A proline in a surface loop lies at the centre of this binding site, flanked by acidic residues and close to a second loop that runs into a helix. The target is a pyridoxamine 5'-phosphate oxidase family protein from Microbacteriaceae, and the binder is a 120-residue nanobody. All structures and binding effects described here are computed, not measured.

Target sequence: MTENTSDSSLQSRRETVHEIIGRASIAMLTTRTASGSLHARPLAIVTRDSEPSALYFFTGHPSEKTDELAAFPLVNVSISESKGYLSLTGSASVTRDAALIDELWNPGAEAWFEGGKIDPSVALIRVDLAAAEYWDTDKPAIAKAVEFVRGLTSDHEPDMGEHGTVTL

Starting nanobody: QVQLQESGGGLVQAGGSLRLSCAASGSISGIYAMGWYRQAPGKQRELLASILSDGSTLYADSVKDRFTISRDNAKNTVYLQINSLKPEDTAVYYCNSIERVPGRGGPRYWGQGTQVTVSS

This is the structural model for those sequences.
């Protein structure tokens, strides 16, 4: 099914993606293991207003998932909630930047880390979002897609056509 | 696996100092971080200081002007210098390590603890 897309429609879709992210408290993060399998686990979503094309997750380091991300940074972040489904593609990195940890620190993170924000195991997974596909609960067969600004290059014009796979 | 042995606790007057030691043995090449916690009676255990394998240090705000963590790599020993002691510092002090095990995460190991008692 070919979807007609205008600039206001693209802005509306980006708003919808951010609304889904904002309503969700938990996402499934999918990583690739050393053996080539795909593993996924629930992680609490942390957003940063200054970086609308990034997602953050507090996690323990060292850990299986932080080792997997160091070897294979391409990830999927998926959300299923009452108003829709969201599939996010992106590239992950792990940081222990103390100022960023302090800024994003919250009661959920406090509950997980015995040593608080200075616990040496505290790390943030940063996912730089490249593309999104979402489905409304009333029309789940019709995918809508968005490309995020961070992944946009002048060499690859975003194509917001068909079911919304965007190539740059 | 890592085995940790604390020493250096004891009774000290307020205003005094102690140097706690934590000797690590076993599979120590995989240690990612070592640190010191304390637990006072009826309170939750709290992290005071840690030192990472790259030498960087982290301190709780409550102690960073009085406590110093350091490491002697030749002895595989981490120290906590605790100065200007107050009766509120009375607690069991625990050494902790975090190991980096490829593919399995970071298991934690604990020593038995050493008692620090500060008299007024």

Numbering is sequential along each chain and follows no antibody scheme. Initially, target Pro120 is surrounded by binder Ala33 in CDR1, Ser50, Leu52 and Leu58 in CDR2, and Ile98 in CDR3. Other CDR3 residues reach the target between His61 and Asp67. Each design is made from the incumbent, the best sequence so far, and its substitutions are carried forward only if it improves on that sequence.

## Design 1: R100N, G106L

One would expect the R100N/G106L variant to bind about as tightly as the incumbent, the starting nanobody. Binder Asn100 still meets target Pro62 but lacks the arginine's salt bridge to Asp67 and hydrogen bond to His61. Binder Leu106 trades a backbone hydrogen bond with target Pro62 for packing against Pro62 and Ser121, which may offset the polar losses.

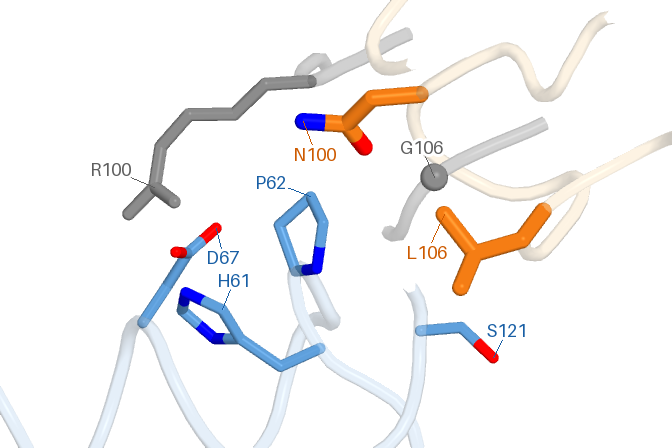
R100N and G106L, with old side chains in gray, new ones in orange, and target His61, Pro62, Asp67 and Ser121 in blue. The close-ups each come from a single predicted structure, whose polar contacts are dashed; the text goes by what most predictions agree on, which may be fewer bonds.

## Design 2: L58Y, P102Y

With L58Y and P102Y, the nanobody is predicted to be a far poorer binder. In the incumbent, Leu58 rests against target Ile118 and Pro120, while binder Pro102 only grazes target Asp67. The variant has no reliable modelled placement, so contacts cannot show which tyrosine is harder to accommodate.

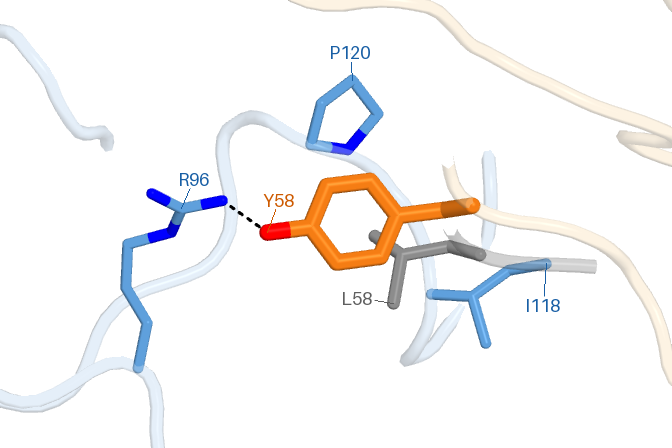
L58Y beside target Arg96, Ile118 and Pro120.

## Design 3: Y32M, Y59W

The Y32M and Y59W substitutions greatly hurt predicted binding. Binder Tyr32 lies against target His61 and Pro62 and hydrogen-bonds to Arg96 and the Pro120 backbone, whereas binder Tyr59 scarcely reaches target Ile118. No dependable complex emerges. Methionine lacks both ring and hydroxyl, a plausible cause, although the tryptophan may contribute.

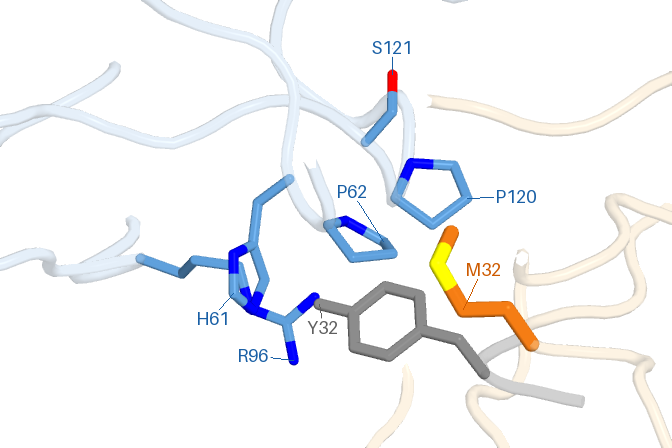
Y32M among target His61, Pro62, Arg96 and Pro120.

## Design 4: I98V, G103L

I98V with G103L gives a much worse binder in the prediction. Binder Val98, a carbon shorter than isoleucine, loses steady contact with target Pro120. Binder Leu103 engages target Glu64 in place of the glycine's backbone bond to Asp67. Hydrogen bonds from binder Arg100 and Gly106 also disappear, suggesting a wider disturbance of CDR3.

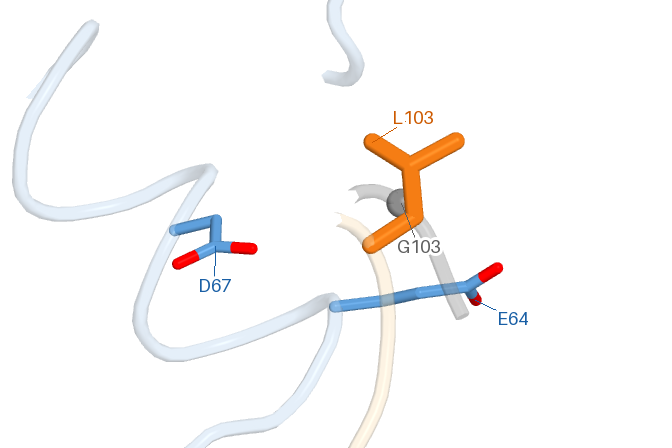
G103L near target Glu64 and Asp67.

## Design 5: L58Y, Y59N

Here L58Y is evaluated with Y59N, and modelled binding is looser than the incumbent's. Binder Tyr58 only brushes target Ile118 and leaves Pro120, while position 59 stays peripheral, so leucine probably fits this nonpolar patch better. Because this complex remains defined, L58Y alone seems unlikely to explain the larger loss in design 2.

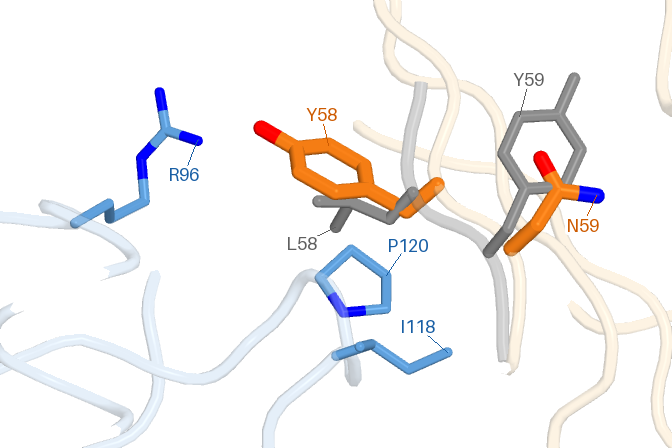
L58Y and Y59N with target Arg96, Ile118 and Pro120.

## Design 6: L58T, V101T

The L58T/V101T variant would be expected to bind more weakly than the incumbent. The smaller, more polar Thr58 keeps target Ile118 but not Pro120, and binder Thr101 loses the valine's marginal contact with target Asp67. Binder Leu52 also leaves Pro120, and hydrogen bonds to target His61 and Asp67 lapse, so the cost may be spread across the site.

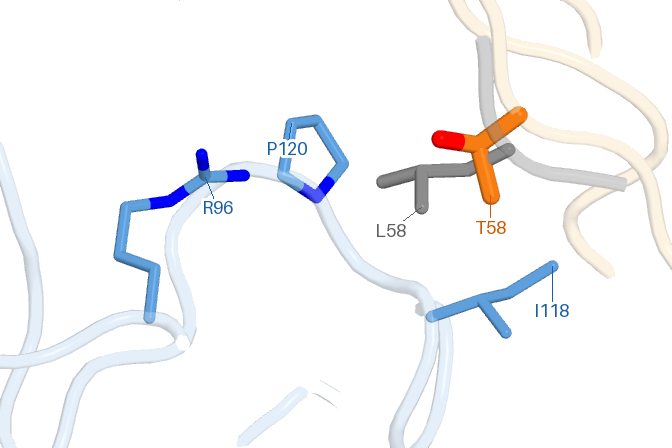
L58T beside target Arg96, Ile118 and Pro120.

## Design 7: Y32T, A33L

Y32T and A33L make the nanobody a far poorer predicted binder, with no trustworthy placement on the target. Threonine is probably too short to bridge target Pro62 and Arg96 as the tyrosine does. Binder Ala33 already touches target Pro120, so leucine may also crowd that ring.

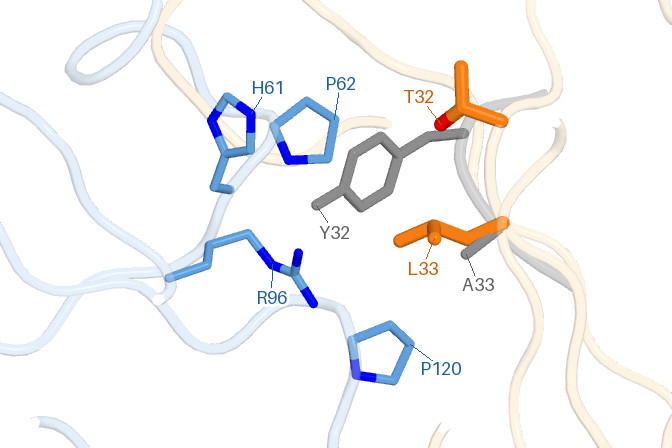
Y32T and A33L laid onto the incumbent's pose, with target His61, Pro62, Arg96 and Pro120.

## Design 8: A33E, G106W

The A33E and G106W changes severely impair computed binding and leave the complex unresolved. Glutamate would bring a charge to where binder Ala33 meets the nonpolar target Pro120. Tryptophan would add bulk where binder Gly106 bonds backbone to backbone with target Pro62. Either could account for the result.

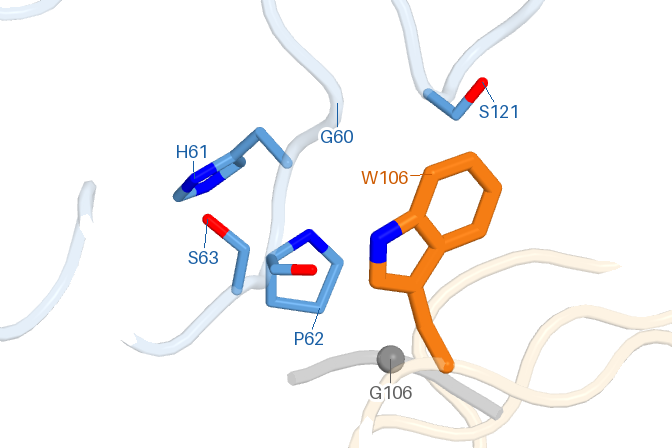
G106W near target Gly60, His61, Pro62, Ser63 and Ser121.

## Design 9: S50I, G106F

S50I with G106F yields a much worse predicted binder. Both replace small binder residues that approach target prolines closely, Ser50 at Pro120 and Gly106 at Pro62. Crowding is a reasonable inference, but without a convincing bound structure it cannot be located.

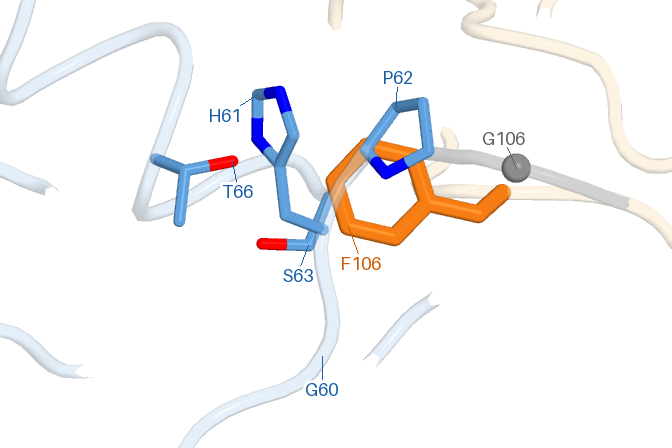
G106F laid onto the incumbent's pose, with target His61, Pro62, Ser63 and Thr66.

## Design 10: Y32Q, G103R

The pair under evaluation is Y32Q and G103R, and the result is a far looser modelled binder whose position is uncertain. Glutamine can form hydrogen bonds but offers target His61 and Pro62 no aromatic face. Arginine might suit the charge of target Asp67, yet could disturb the backbone bond that binder Gly103 makes there.

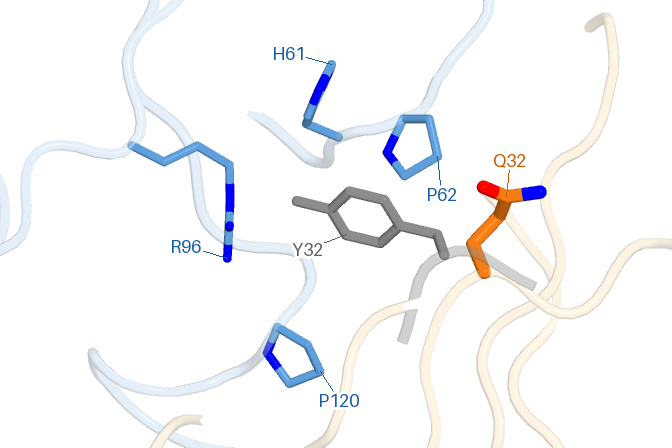
Y32Q among target His61, Pro62, Arg96 and Pro120.

## Design 11: L52P, G106K

One would expect L52P with G106K to bind much more weakly than the incumbent. Binder Pro52 hardly reaches target Pro120, and binder Lys106 lies against target Gly60 and Ser121 without the backbone bond to Pro62. Hydrogen bonds to target His61 and Asp67 also go. A new salt bridge from binder Asp54 to target Arg96 apparently cannot compensate.

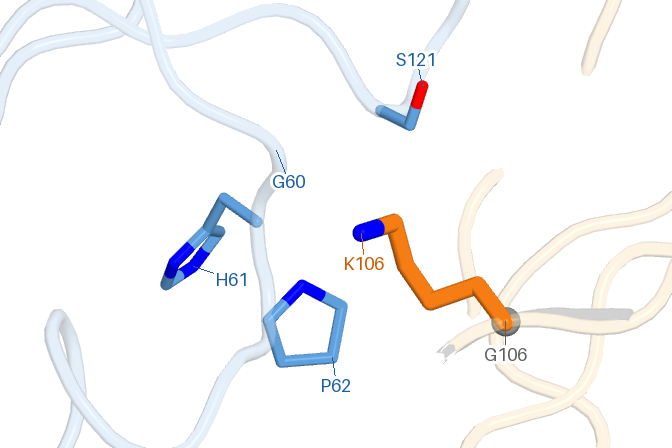
G106K, with the old binder laid onto the new pose, near target Gly60, Pro62 and Ser121.

## Design 12: Y32S, L52Q

Carrying Y32S and L52Q, the nanobody is predicted to bind far more poorly, and no clear arrangement emerges. Serine removes the ring that lies against target His61 and Pro62, while glutamine puts a polar amide where leucine covers target Pro120. Nonpolar contact with both loops may therefore suffer.

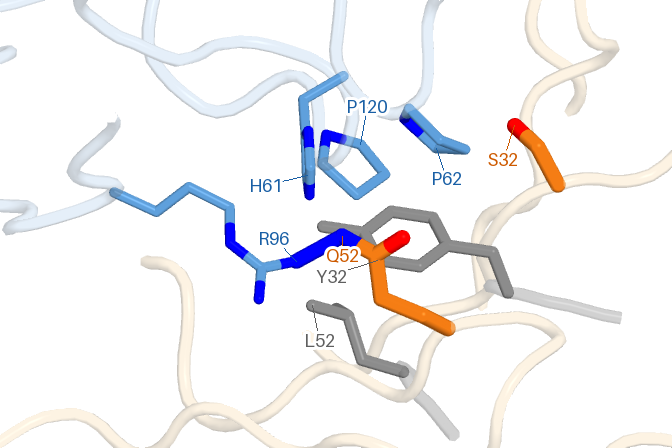
Y32S and L52Q with target His61, Pro62, Arg96 and Pro120.

## Design 13: Y32L, L52Q

The Y32L and L52Q substitutions sharply reduce predicted binding, again without a credible complex. Leucine is nonpolar but cannot make the tyrosine's hydrogen bond to target Arg96. Since L52Q is shared with design 12, it could underlie both losses, and the role of binder position 32 is not isolated.

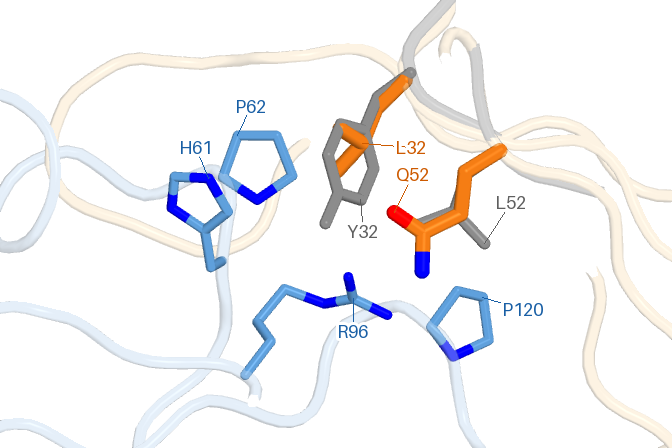
Y32L and L52Q laid onto the incumbent's pose, with target His61, Pro62, Arg96 and Pro120.

## Design 14: L52F, G105D

L52F with G105D gives a better predicted binder, which becomes the incumbent. Binder Phe52 retains target Pro120 and extends to Arg96, as suits a flat ring able to lie against both proline and arginine. Where binder Gly105 merely skims the surface, Asp105 meets target Ser63 and hydrogen-bonds to the Glu64 backbone. Aspartate often favors such exposed backbone near the start of a helix. Binder Ile98 also gains contact with target Pro62 and Ser121. Neither substitution can be credited separately.

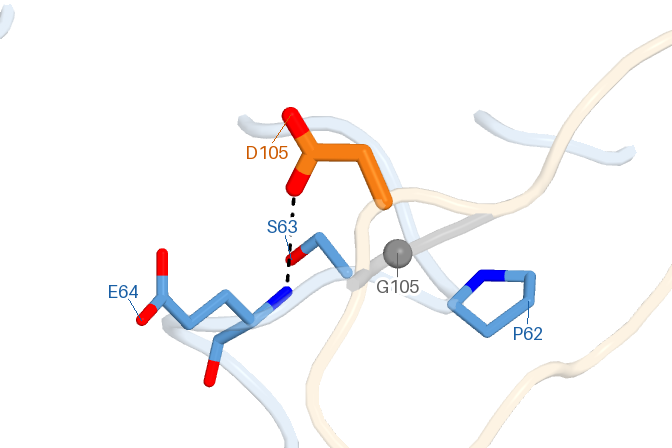
G105D beside target Pro62, Ser63 and Glu64.

## Design 15: S50W, F52W

When S50W and F52W are evaluated, modelled binding is far looser than the new incumbent's. Binder Ser50 and Phe52 both adjoin target Pro120, and two tryptophans probably exceed the space around it, though the variant cannot be placed well enough to confirm this.

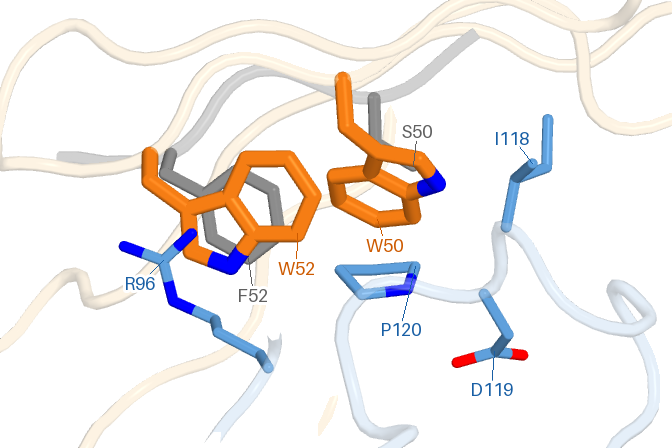
S50W and F52W with target Arg96, Ile118, Asp119 and Pro120.

## Design 16: S50F, P102K

The S50F/P102K variant is expected to bind much more weakly than the incumbent. Binder Phe50 still touches target Pro120, but binder Ala33 no longer does, and binder Ile98 loses target Ser121. The larger ring may push its neighbours away, despite a new hydrogen bond from binder Ser56 to target Arg96. Binder Lys102 stays marginal, forming no salt bridge with target Asp67.

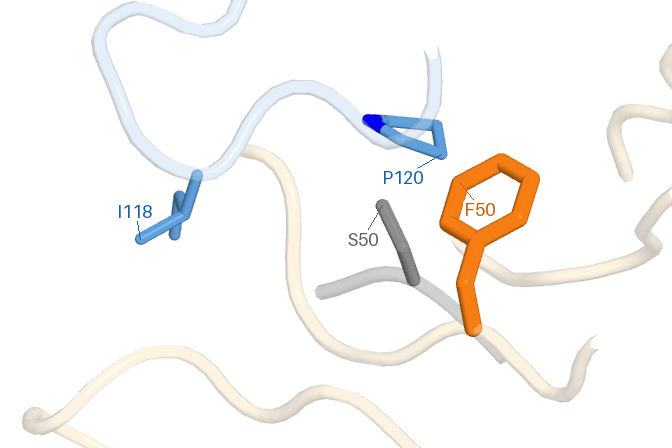
S50F beside target Ile118 and Pro120.

## Design 17: I98L, R100H

With I98L and R100H, the nanobody is predicted to be a better binder and replaces the incumbent. Binder Leu98 keeps the isoleucine's contacts with target Pro62, Pro120 and Ser121. Binder His100 stays against target Pro62, gives up the bond to His61, and exchanges the Asp67 salt bridge for packing and a hydrogen bond. The less flexible histidine may fit more snugly, but the contacts alone do not explain the gain.

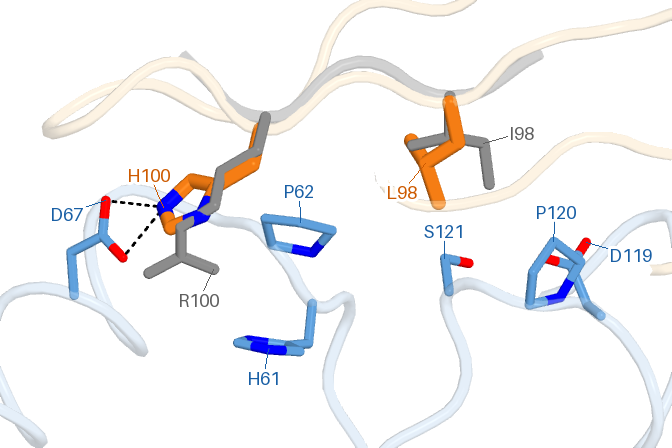
I98L and R100H with target His61, Pro62, Asp67, Pro120 and Ser121.

## Design 18: Y59L, G106K

The Y59L and G106K changes greatly weaken computed binding. Binder position 59 remains at the fringe of target Ile118. Binder Lys106 keeps the backbone bond to target Pro62 and adds contact with Gly60 and Ser121, but binder Gly103 loses its bond to target Asp67. Lysine may strain CDR3, although these modest changes hardly explain so large a loss.

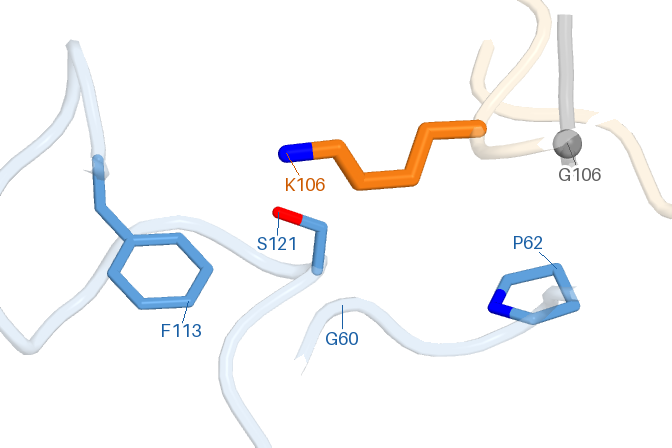
G106K near target Gly60, Pro62, Phe113 and Ser121.

## What the predictions favor

The best overall is design 17, which carries L52F, I98L, R100H and G105D. It is predicted to bind far better than the starting nanobody, with a confidently modelled interface.

Final nanobody: QVQLQESGGGLVQAGGSLRLSCAASGSISGIYAMGWYRQAPGKQRELLASIFSDGSTLYADSVKDRFTISRDNAKNTVYLQINSLKPEDTAVYYCNSLEHVPGRDGPRYWGQGTQVTVSS

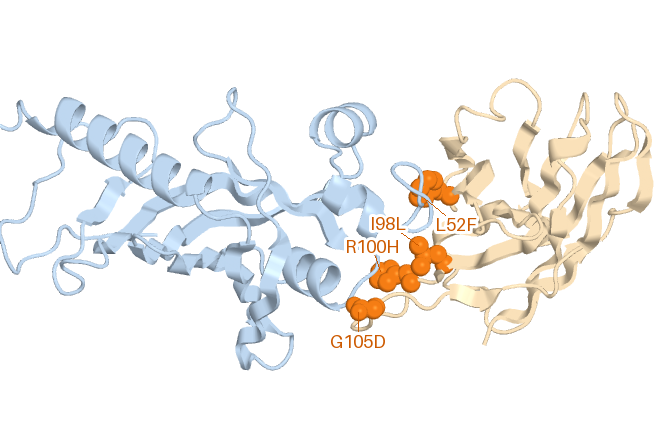
The final complex, with the target pale blue, the binder pale orange and the substituted side chains as orange spheres.

The predictions favor a close, largely nonpolar enclosure of target Pro120, with small binder residues at 33 and 50, phenylalanine at 52 and leucine at 98. Alongside, binder Leu58 covers target Ile118, and binder Tyr32 links target Pro62 to Arg96. Binder Leu47 lies along the Pro120 loop, whose Glu114 and Asp119 pair with binder Arg45 and Arg108. From target Pro62 to Asp67, the preference is for hydrogen bonding by binder His100, Asp105 and the CDR3 backbone, with glycines retained at 103 and 106.

Because all substitutions come in pairs, the cautions are inferences. The predictions disfavor replacing binder Tyr32 or Leu58, enlarging positions 33, 50 or 103, and placing proline or glutamine at 52. Aromatic residues and lysine at 106 also appear best avoided, although leucine is tolerated there alongside R100N.